The target is a DUF3310 domain-containing protein from Caudoviricetes, the tailed viruses of bacteria and archaea.

Target sequence: MTHDPVNHPDHYTSHPSGVECIEITRWLSFDVGNAVKYVWRAGLKEATEPAEDLGKARFYLLDMLGKLPSRNISPPPREAKHLLVRVITAESEQYGEDHPRVWFYRFIRDGMYPQALKELDEMLEDLGIGLEL

The starting design was a 67-residue helical minibinder: MSERLLDAMLELYTSNGSMTPEQAASVRALVERDDPEVEDAIERILDSDLTQAEQAARVLEVLEAAQ

Structure prediction before any mutation:
């Protein structure tokens, strides 16, 4: 048995980079880690409700941005940055360099969380989801 | 360094108070000289795990060194 669905669910371990989602999110704050998790889930070919997952990711980024000024927030640590580079490379090959998924992960890597939220909103709009302000 | 990344960086630093709009304009002008050494220095700062305020301060040091 090479698959462990309890500890490594397929929708977290099937990313084309070969990276497991938990390898990145364990280094991130609760809100940022959940935002990454749900964008990750929404992009897997097995995803059944990507708009719902992107909406959940949006909730967590808004929660984080509403609580603290960003000047004191750090980007992901080096351990997560290295893995995010691999994720970005694989996503770029699949979706193209300018795709909002790719820019979302770039902005997460560099700690540009308001800009990552803008890319997430773009993904929702691409799925036909209207955003209320 | 792409224009989109430069825009995002400067927007972040000005909106969080780490850089004045005047300082951000000076950094943009510096990057627009297309000097690879300047761009490499700024990209290394973005690759760090320093806080946003610390990163902005380091970018301003690059600006001062280029004057």
């Amino acid at each position: 048995m090479t698959h462990d669905p309890v500890n490594h669910p397929d929708h977290y371990t099937s990313h084309p980079s070969g990276v497991e989602c938990i390898e990145i999110t364990r280094w991130l704050s609760f809100d940022v880690g959940n935002a990454v998790k749900y964008v990750w889930r929404a992009g897997l070919k097995e995803a059944t409700e990507p708009a719902e997952d992107l909406g959940k990711a949006r909730f967590y980024l808004l929660d984080m941005l509403g609580k603290l000024p960003s000047r004191n927030i750090s980007p992901p640590p080096r351990e997560a940055k290295h893995l995010l580079v691999r994720v970005i490379t694989a996503e770029s090959e699949q979706y193209g360099e300018d795709h909002p998924r790719v820019w979302f992960y770039r902005f997460i890597r560099d700690g540009m969380y308001p800009q990552a939220l803008k890319e997430l909103d773009e993904m929702l709009e691409d799925l036909g989801i209207g955003l209320e302000l | 360094m792409s224009e989109r990344l430069l825009d995002a960086m400067l927007e972040l630093y000005t909106s969080n108070g780490s850089m004045t709009p005047e300082q951000a304009a000076s950094v943009r002008a510096l990057v627009e000289r297309d000097d690879p050494e300047v761009e490499d220095a700024i990209e290394r700062i973005l690759d760090s795990d320093l806080t946003q305020a610390e990163q902005a301060a380091r970018v301003l040091e690059v600006l001062e060194a280029a004057q």

The site on the target combined a nonpolar patch (Trp103, Phe107, Met112 and Pro114) with a polar border that included Arg71, Lys81, Asp110, Gln115, Lys118 and Glu119. The binder laid helix 1 across the patch, while the end of helix 3, the following loop and the start of helix 4 met the border. Each candidate was made from the best design so far, called the parent, and compared with it. All structures and outcomes here are a model's predictions, plausible but never checked by experiment.

## Candidate 1: Leu12 and Leu46

Mutating Leu12 to Ile and Leu46 to Trp was computed to be strongly unfavorable, and the model could no longer place the binder reliably. In the parent, Leu12 in helix 1 rested on the target's Met112 and Pro114. Leu46 in helix 3 also leaned on Met112, and its backbone hydrogen-bonded to the target's Lys81. Isoleucine branches closer to the backbone than leucine and tryptophan is much bulkier, so either may have spoiled the fit around Met112.

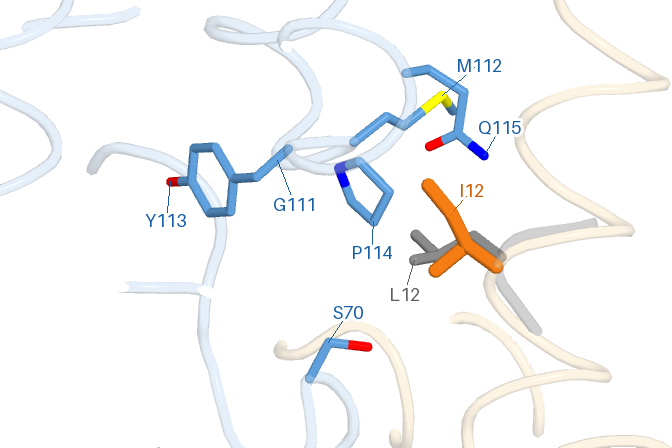
Leu12 to Ile, laid onto the parent's pose, with the old side chain in gray, the new one in orange and target residues, including Met112, Pro114 and Gln115, in blue. Dashes in these pictures mark polar contacts in a single prediction; the discussion ignores those that don't recur across predictions.

## Candidate 2: Arg4 and Asn16

With Arg4 changed to Tyr and Asn16 to Trp, predicted affinity was far lower, and no dependable binding pose emerged. The two positions lay at opposite ends of helix 1. Arg4 had lain against the target's Trp103 and formed a salt bridge with Glu119, while Asn16 had touched the target's Arg71. Tyrosine cannot supply the charge for that bridge, and tryptophan may have been too large beside Arg71, but the two effects could not be separated.

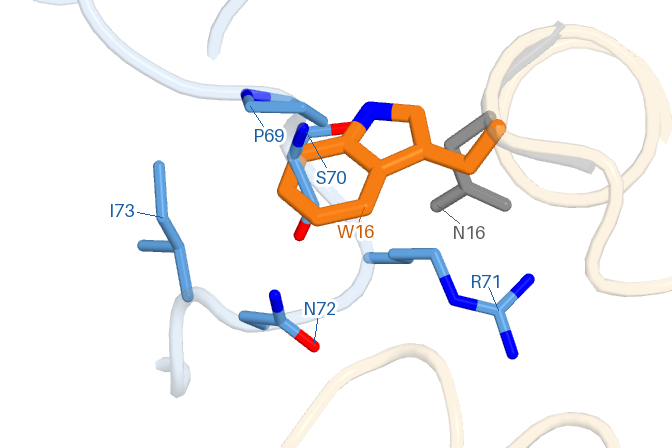
Asn16 to Trp, laid onto the parent's pose, near the target's Ser70, Arg71 and Asn72.

## Candidate 3: Ser18

Ser18 to Asp was computed to be favorable. The serine, in the loop after helix 1, had only grazed the target's Arg71, whereas the aspartate formed a salt bridge with it. Pairing a carboxylate with this nearby positive charge was the likely source of the gain.

The binder's Gln52 also gained a hydrogen bond to the backbone of the target's Asp110, though it lost one with Ile73. The binder's Glu11 gave up its hydrogen bond to Gln115, and Leu46 eased away from Met112. This candidate became the parent.

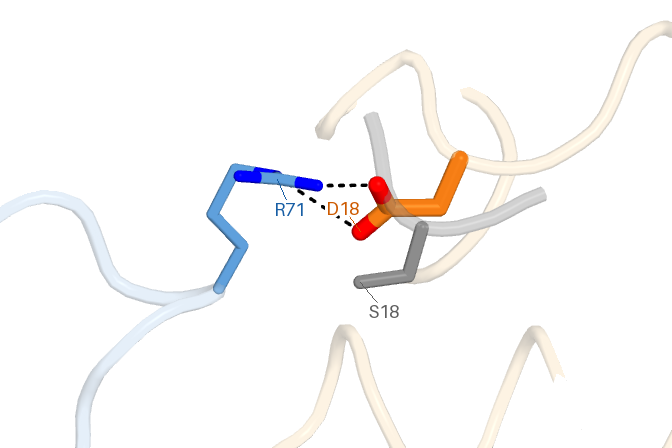
Ser18 to Asp beside the target's Arg71.

## Candidate 4: Asn16

Predicted affinity was lower when Asn16 was mutated to Asp. Both side chains hydrogen-bonded to the target's Ser70 and lay against Arg71, so the local contacts did not explain the drop. Farther off, a few contacts formed, but the binder's Gln52 lost its hydrogen bonds to the target backbone at Asp110 and Gly111. A second negative charge close to the binder's Asp18 may have shifted the fit without earning a salt bridge of its own.

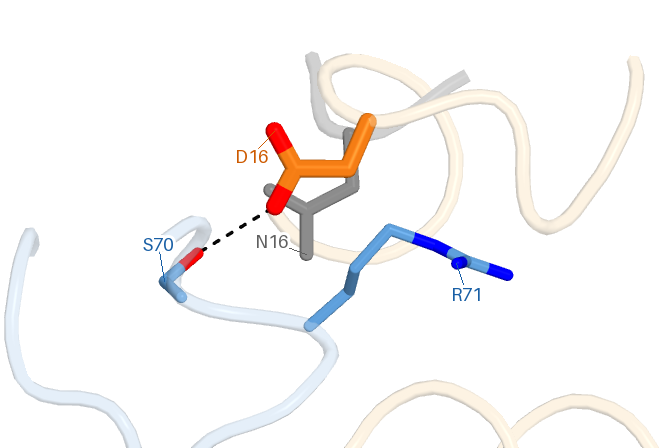
Asn16 to Asp with the target's Ser70 and Arg71.

## Candidate 5: Asp34

Changing Asp34 to Asn left predicted affinity about the same. Neither residue made lasting contact with the target from this binder loop, so removing the charge presumably mattered little. The hydrogen bond from the binder's Asn16 to the target's Ser70 dropped out at no evident cost. The parent was kept.

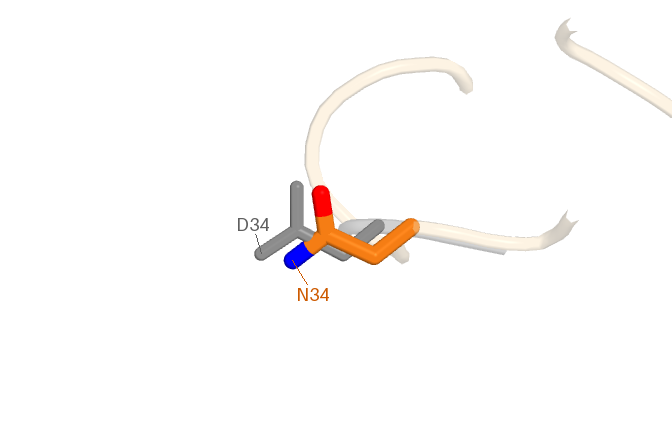
Asp34 to Asn, with no target residue close enough to be drawn.

## Candidate 6: Arg4 and Ala8

Arg4 to Gln together with Ala8 to Glu gave a much lower predicted affinity, and the binder's position became uncertain. Glutamine lacks the charge that had paired Arg4 with the target's Glu119. Ala8, a turn farther along helix 1, had sat snugly against the target's Phe107 and Gln115, where a longer, charged side chain would probably be hard to bury. Either mutation could have been responsible.

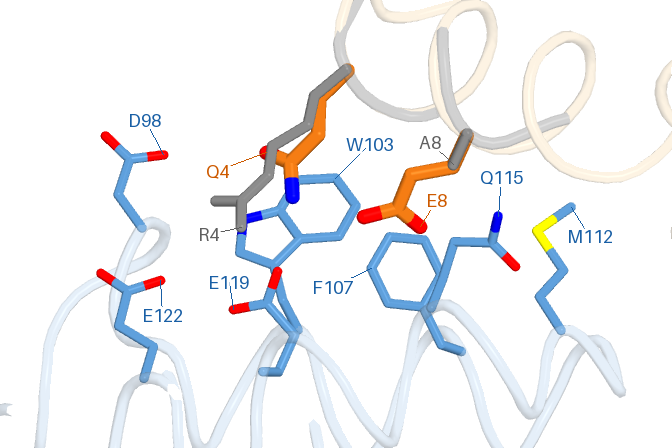
Arg4 to Gln and Ala8 to Glu, laid onto the parent's pose, with target residues including Trp103, Phe107, Gln115 and Glu119.

## Candidate 7: Met9 and Ser48

The pairing of Met9 to Ile with Ser48 to Asp was computed to be highly unfavorable, yielding no trustworthy complex. Met9 in helix 1 had packed against the target's Met112, a contact that the shorter, stiffer isoleucine might not reproduce. Ser48, in the loop after helix 3, had only brushed the target's Pro75 and Lys81. An aspartate there could have disturbed the loop, which already had acidic residues on both sides, though neither mutation was tested alone.

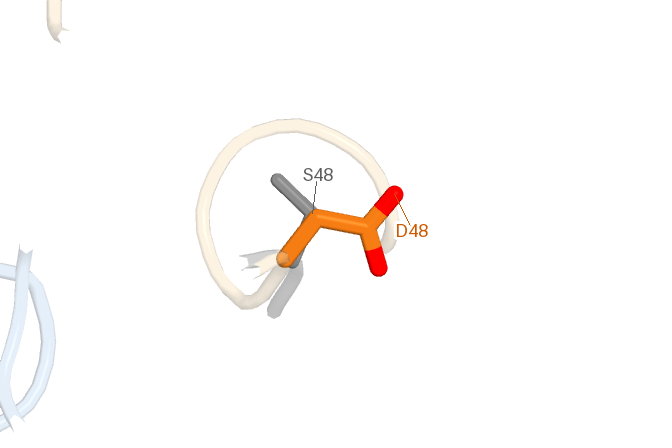
Ser48 to Asp, laid onto the parent's pose, with no target residue near enough to be shown.

## Candidate 8: Glu11 and Ala53

When Glu11 was mutated to Lys and Ala53 to Asp, predicted affinity was far lower. The charge reversal in helix 1 removed a salt bridge to the target's Lys118, leaving the new lysine only glancing off Gln115. In helix 4, Ala53 had nestled against the target's Arg71 and shared a backbone hydrogen bond with it, but the aspartate hardly reached that residue.

The binder's Asp18 and Gln52 also lost their bonds to Arg71, and new contacts from Asp47 and Asp49 to the target's Pro77 and Arg78 did not compensate. The binder appeared to have slipped, perhaps because an aspartate did not fit where the alanine had been, though the lost Lys118 bridge could have mattered as much.

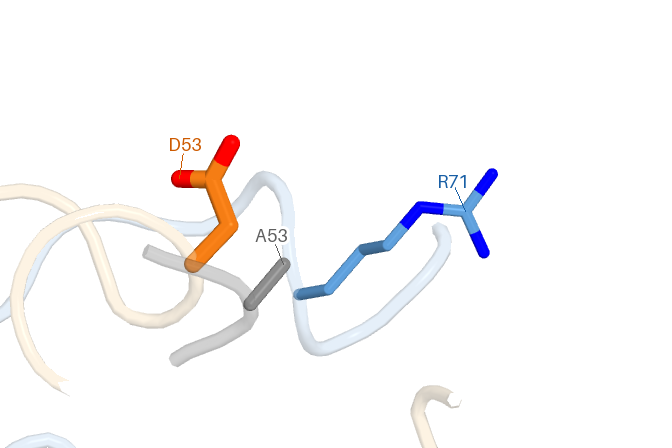
Ala53 to Asp near the target's Arg71.

## Candidate 9: Leu12

On its own, Leu12 to His was computed to be unfavorable. The histidine still touched the target's Pro114 and added packing and a hydrogen bond with Gln115, but it gave up leucine's contact with Met112. Along the same helix, the binder's Leu5 lost Met112 and Ala8 lost Gln115. The new polar bond apparently could not replace leucine's close fit to the nonpolar patch.

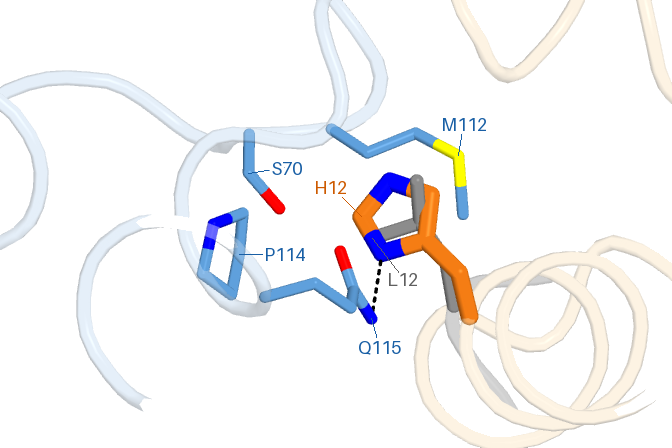
Leu12 to His among the target's Ser70, Met112, Pro114 and Gln115.

## Candidate 10: Arg4

Replacing Arg4 with Thr made predicted affinity much lower and left the binder without a well-defined pose. Arginine had been long enough to lie along the target's Trp103 and still present its charge to Glu119. Threonine is short, neutral and less suited to a helix. This single mutation suggested that losing Arg4 could by itself account for the results of candidates 2 and 6.

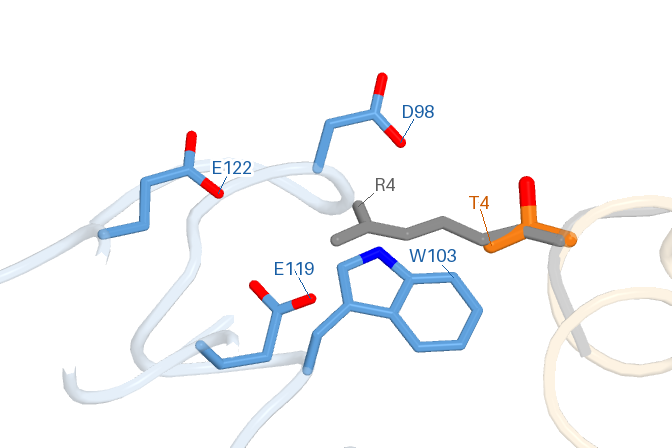
Arg4 to Thr, laid onto the parent's pose, with the target's Asp98, Trp103, Glu119 and Glu122.

## Candidate 11: Ile42 and Leu46

Predicted affinity was higher with Ile42 changed to Leu and Leu46 to Arg. Both lay in helix 3, where position 42 had no sustained contact with the target before or after. Leu46 had by now been only loosely near the target's Lys81, Asp110 and Met112, whereas the arginine made a salt bridge with Asp110. The binder's Leu5 also moved from Met112 to Trp103.

The new charge pair was the most plausible explanation, although an effect of Leu42 on the binder's own packing could not be excluded. Both mutations were carried forward.

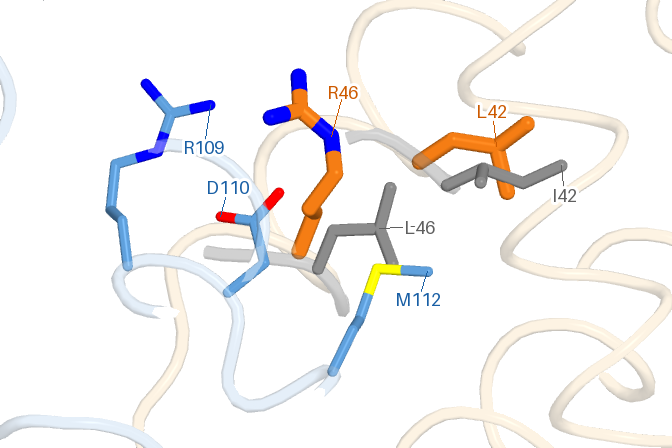
Ile42 to Leu and Leu46 to Arg, with the target's Arg109, Asp110 and Met112.

## Candidate 12: Asp49

Asp49 to Pro was computed to be roughly neutral. Old and new residues alike only skimmed the target's Ser74 and Pro75, and the loop after helix 3 seemed to accommodate proline's rigid ring. The binder's Met9 lost its packing on the target's Met112, and Gln52 its hydrogen bond to Gly111, with little apparent consequence. The parent retained Asp49.

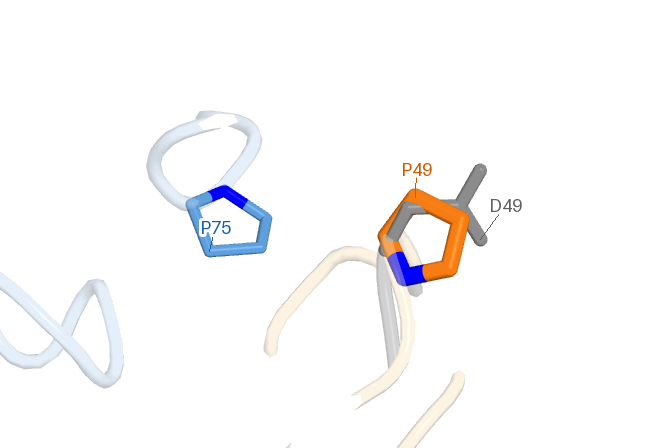
Asp49 to Pro next to the target's Pro75.

## Candidate 13: Arg4 and Ala8

Combining Arg4 to Gln with Ala8 to Leu was computed to be very unfavorable, and the model settled on no convincing pose. Leucine is chemically suited to the target's Phe107, which Ala8 had touched, but may have been too big for the space. Because Arg4's contacts with the target's Trp103 and Glu119 were also at stake, the result said little about position 8 itself.

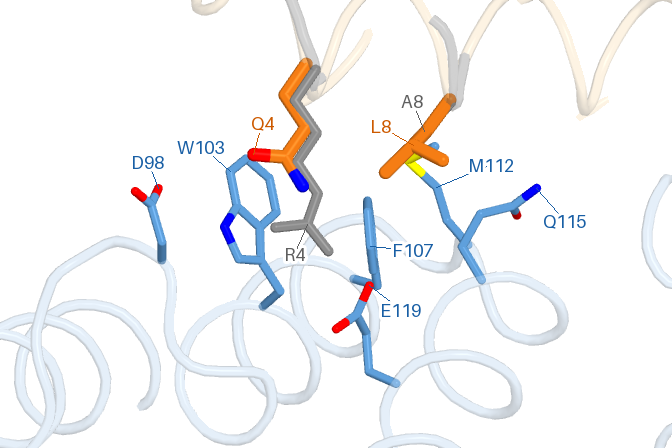
Arg4 to Gln and Ala8 to Leu, laid onto the parent's pose, with target residues including Trp103, Phe107, Met112 and Glu119.

## Candidate 14: Leu12 and Leu50

Leu12 to Pro, made alongside Leu50 to Phe, left predicted affinity far lower and the binding mode unresolved. Proline has no backbone hydrogen to donate, so it probably distorted helix 1 as well as removing leucine's packing on the target's Met112 and Pro114. Leu50, in the loop before helix 4, had made only faint contact with the target's Pro75. That made the proline the likelier cause, without proving it.

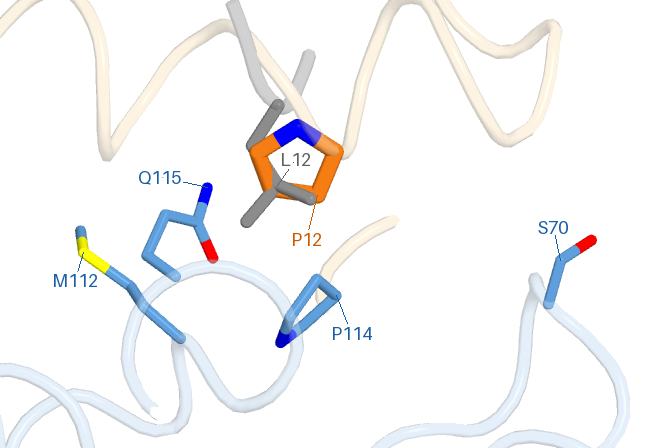
Leu12 to Pro with the target's Ser70, Met112, Pro114 and Gln115.

## Candidate 15: Ser48 and Gln55

Mutating Ser48 to Thr and Gln55 to Lys gave a higher predicted affinity. Both original residues had been on the fringe of the interface. Thr48 now hydrogen-bonded through its backbone to the target's Lys81, which also gained a backbone hydrogen bond from the binder's Asp47 and a salt bridge with Asp49. From helix 4, Lys55 donated a hydrogen bond to the backbone of the target's Asp110.

Threonine may have steadied the loop in a shape that suited Lys81, while lysine offered a long, positively charged donor for a backbone carbonyl. Their shares of the gain were unknown, and both passed into the new parent.

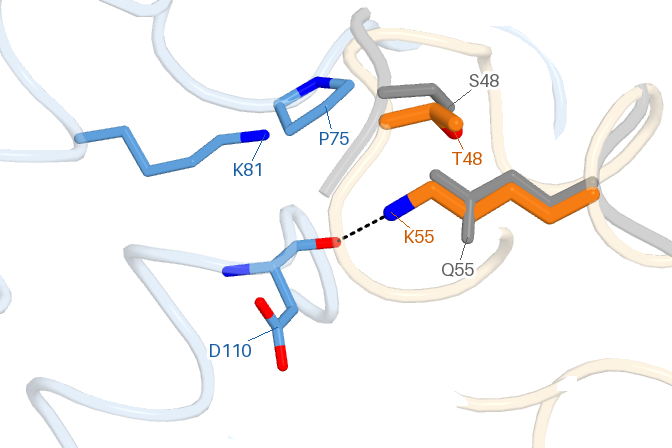
Ser48 to Thr and Gln55 to Lys, with the target's Pro75, Lys81 and Asp110.

## Candidate 16: Ser2 and Lys55

Ser2 to Asp with Lys55 to Phe was computed to be strongly unfavorable. Near the binder's N-terminus, the aspartate packed on the target's Trp103, which the serine had scarcely met. The phenylalanine, however, could not make lysine's hydrogen bond to the Asp110 backbone and found no stable contact of its own.

The binder's Arg46 also lost its packing on Asp110, and backbone hydrogen bonds from Ala8 to Gln115 and from Asp47 to Lys81 disappeared. Losing a polar residue at position 55 may have loosened this edge, but Asp2 could have contributed too.

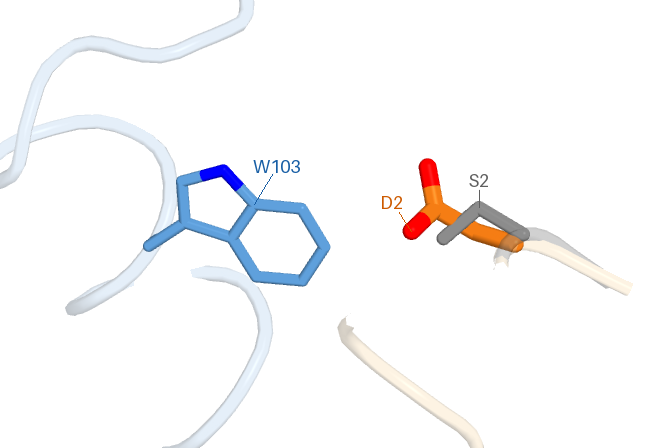
Ser2 to Asp beside the target's Trp103.

## The best design

Candidate 15 was the best overall, with a far higher predicted affinity than the starting design and a confidently modelled interface. It carried Ser18 to Asp, Ile42 to Leu, Leu46 to Arg, Ser48 to Thr and Gln55 to Lys.

Final sequence: MSERLLDAMLELYTSNGDMTPEQAASVRALVERDDPEVEDALERIRDTDLTQAEKAARVLEVLEAAQ

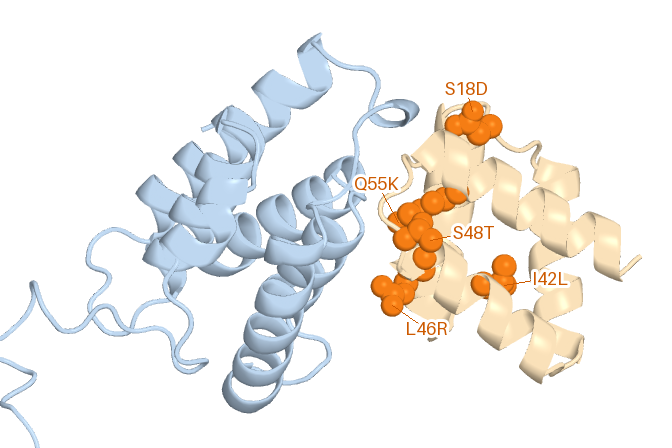
The whole final complex, with the target in pale blue, the binder in pale orange and side chains that differ from the start as orange spheres.

## What the target wants from a binder

The predictions favored keeping helix 1 closely fitted to the nonpolar patch. The firmest evidence was for the binder's Arg4, against the target's Trp103 and Glu119, and Leu12, against Met112 and Pro114. Leu5, Ala8 and Met9 completed that face, and Glu11 paired with the target's Lys118, although none of these was tested alone.

At the border, the predictions favored well-placed polar partners. Around the target's Arg71, these were an acid at binder position 18 and a neutral amide at 16, with Gln52 and a small Ala53 making backbone hydrogen bonds. At the target's Asp110, they were long basic side chains at 46 and 55, one for the carboxylate and one for the backbone. The binder loop carrying Thr48 met the target's Lys81.

The predictions argued against neutral residues at position 4, against replacing Leu12, and against adding acids near Arg71 indiscriminately, since an aspartate helped at 18 but hurt at 16. More tentatively, because they came only in pairs, they disfavored larger residues at 8 and 53, a positive charge at 11, and aromatic rings at 16, 46 and 55.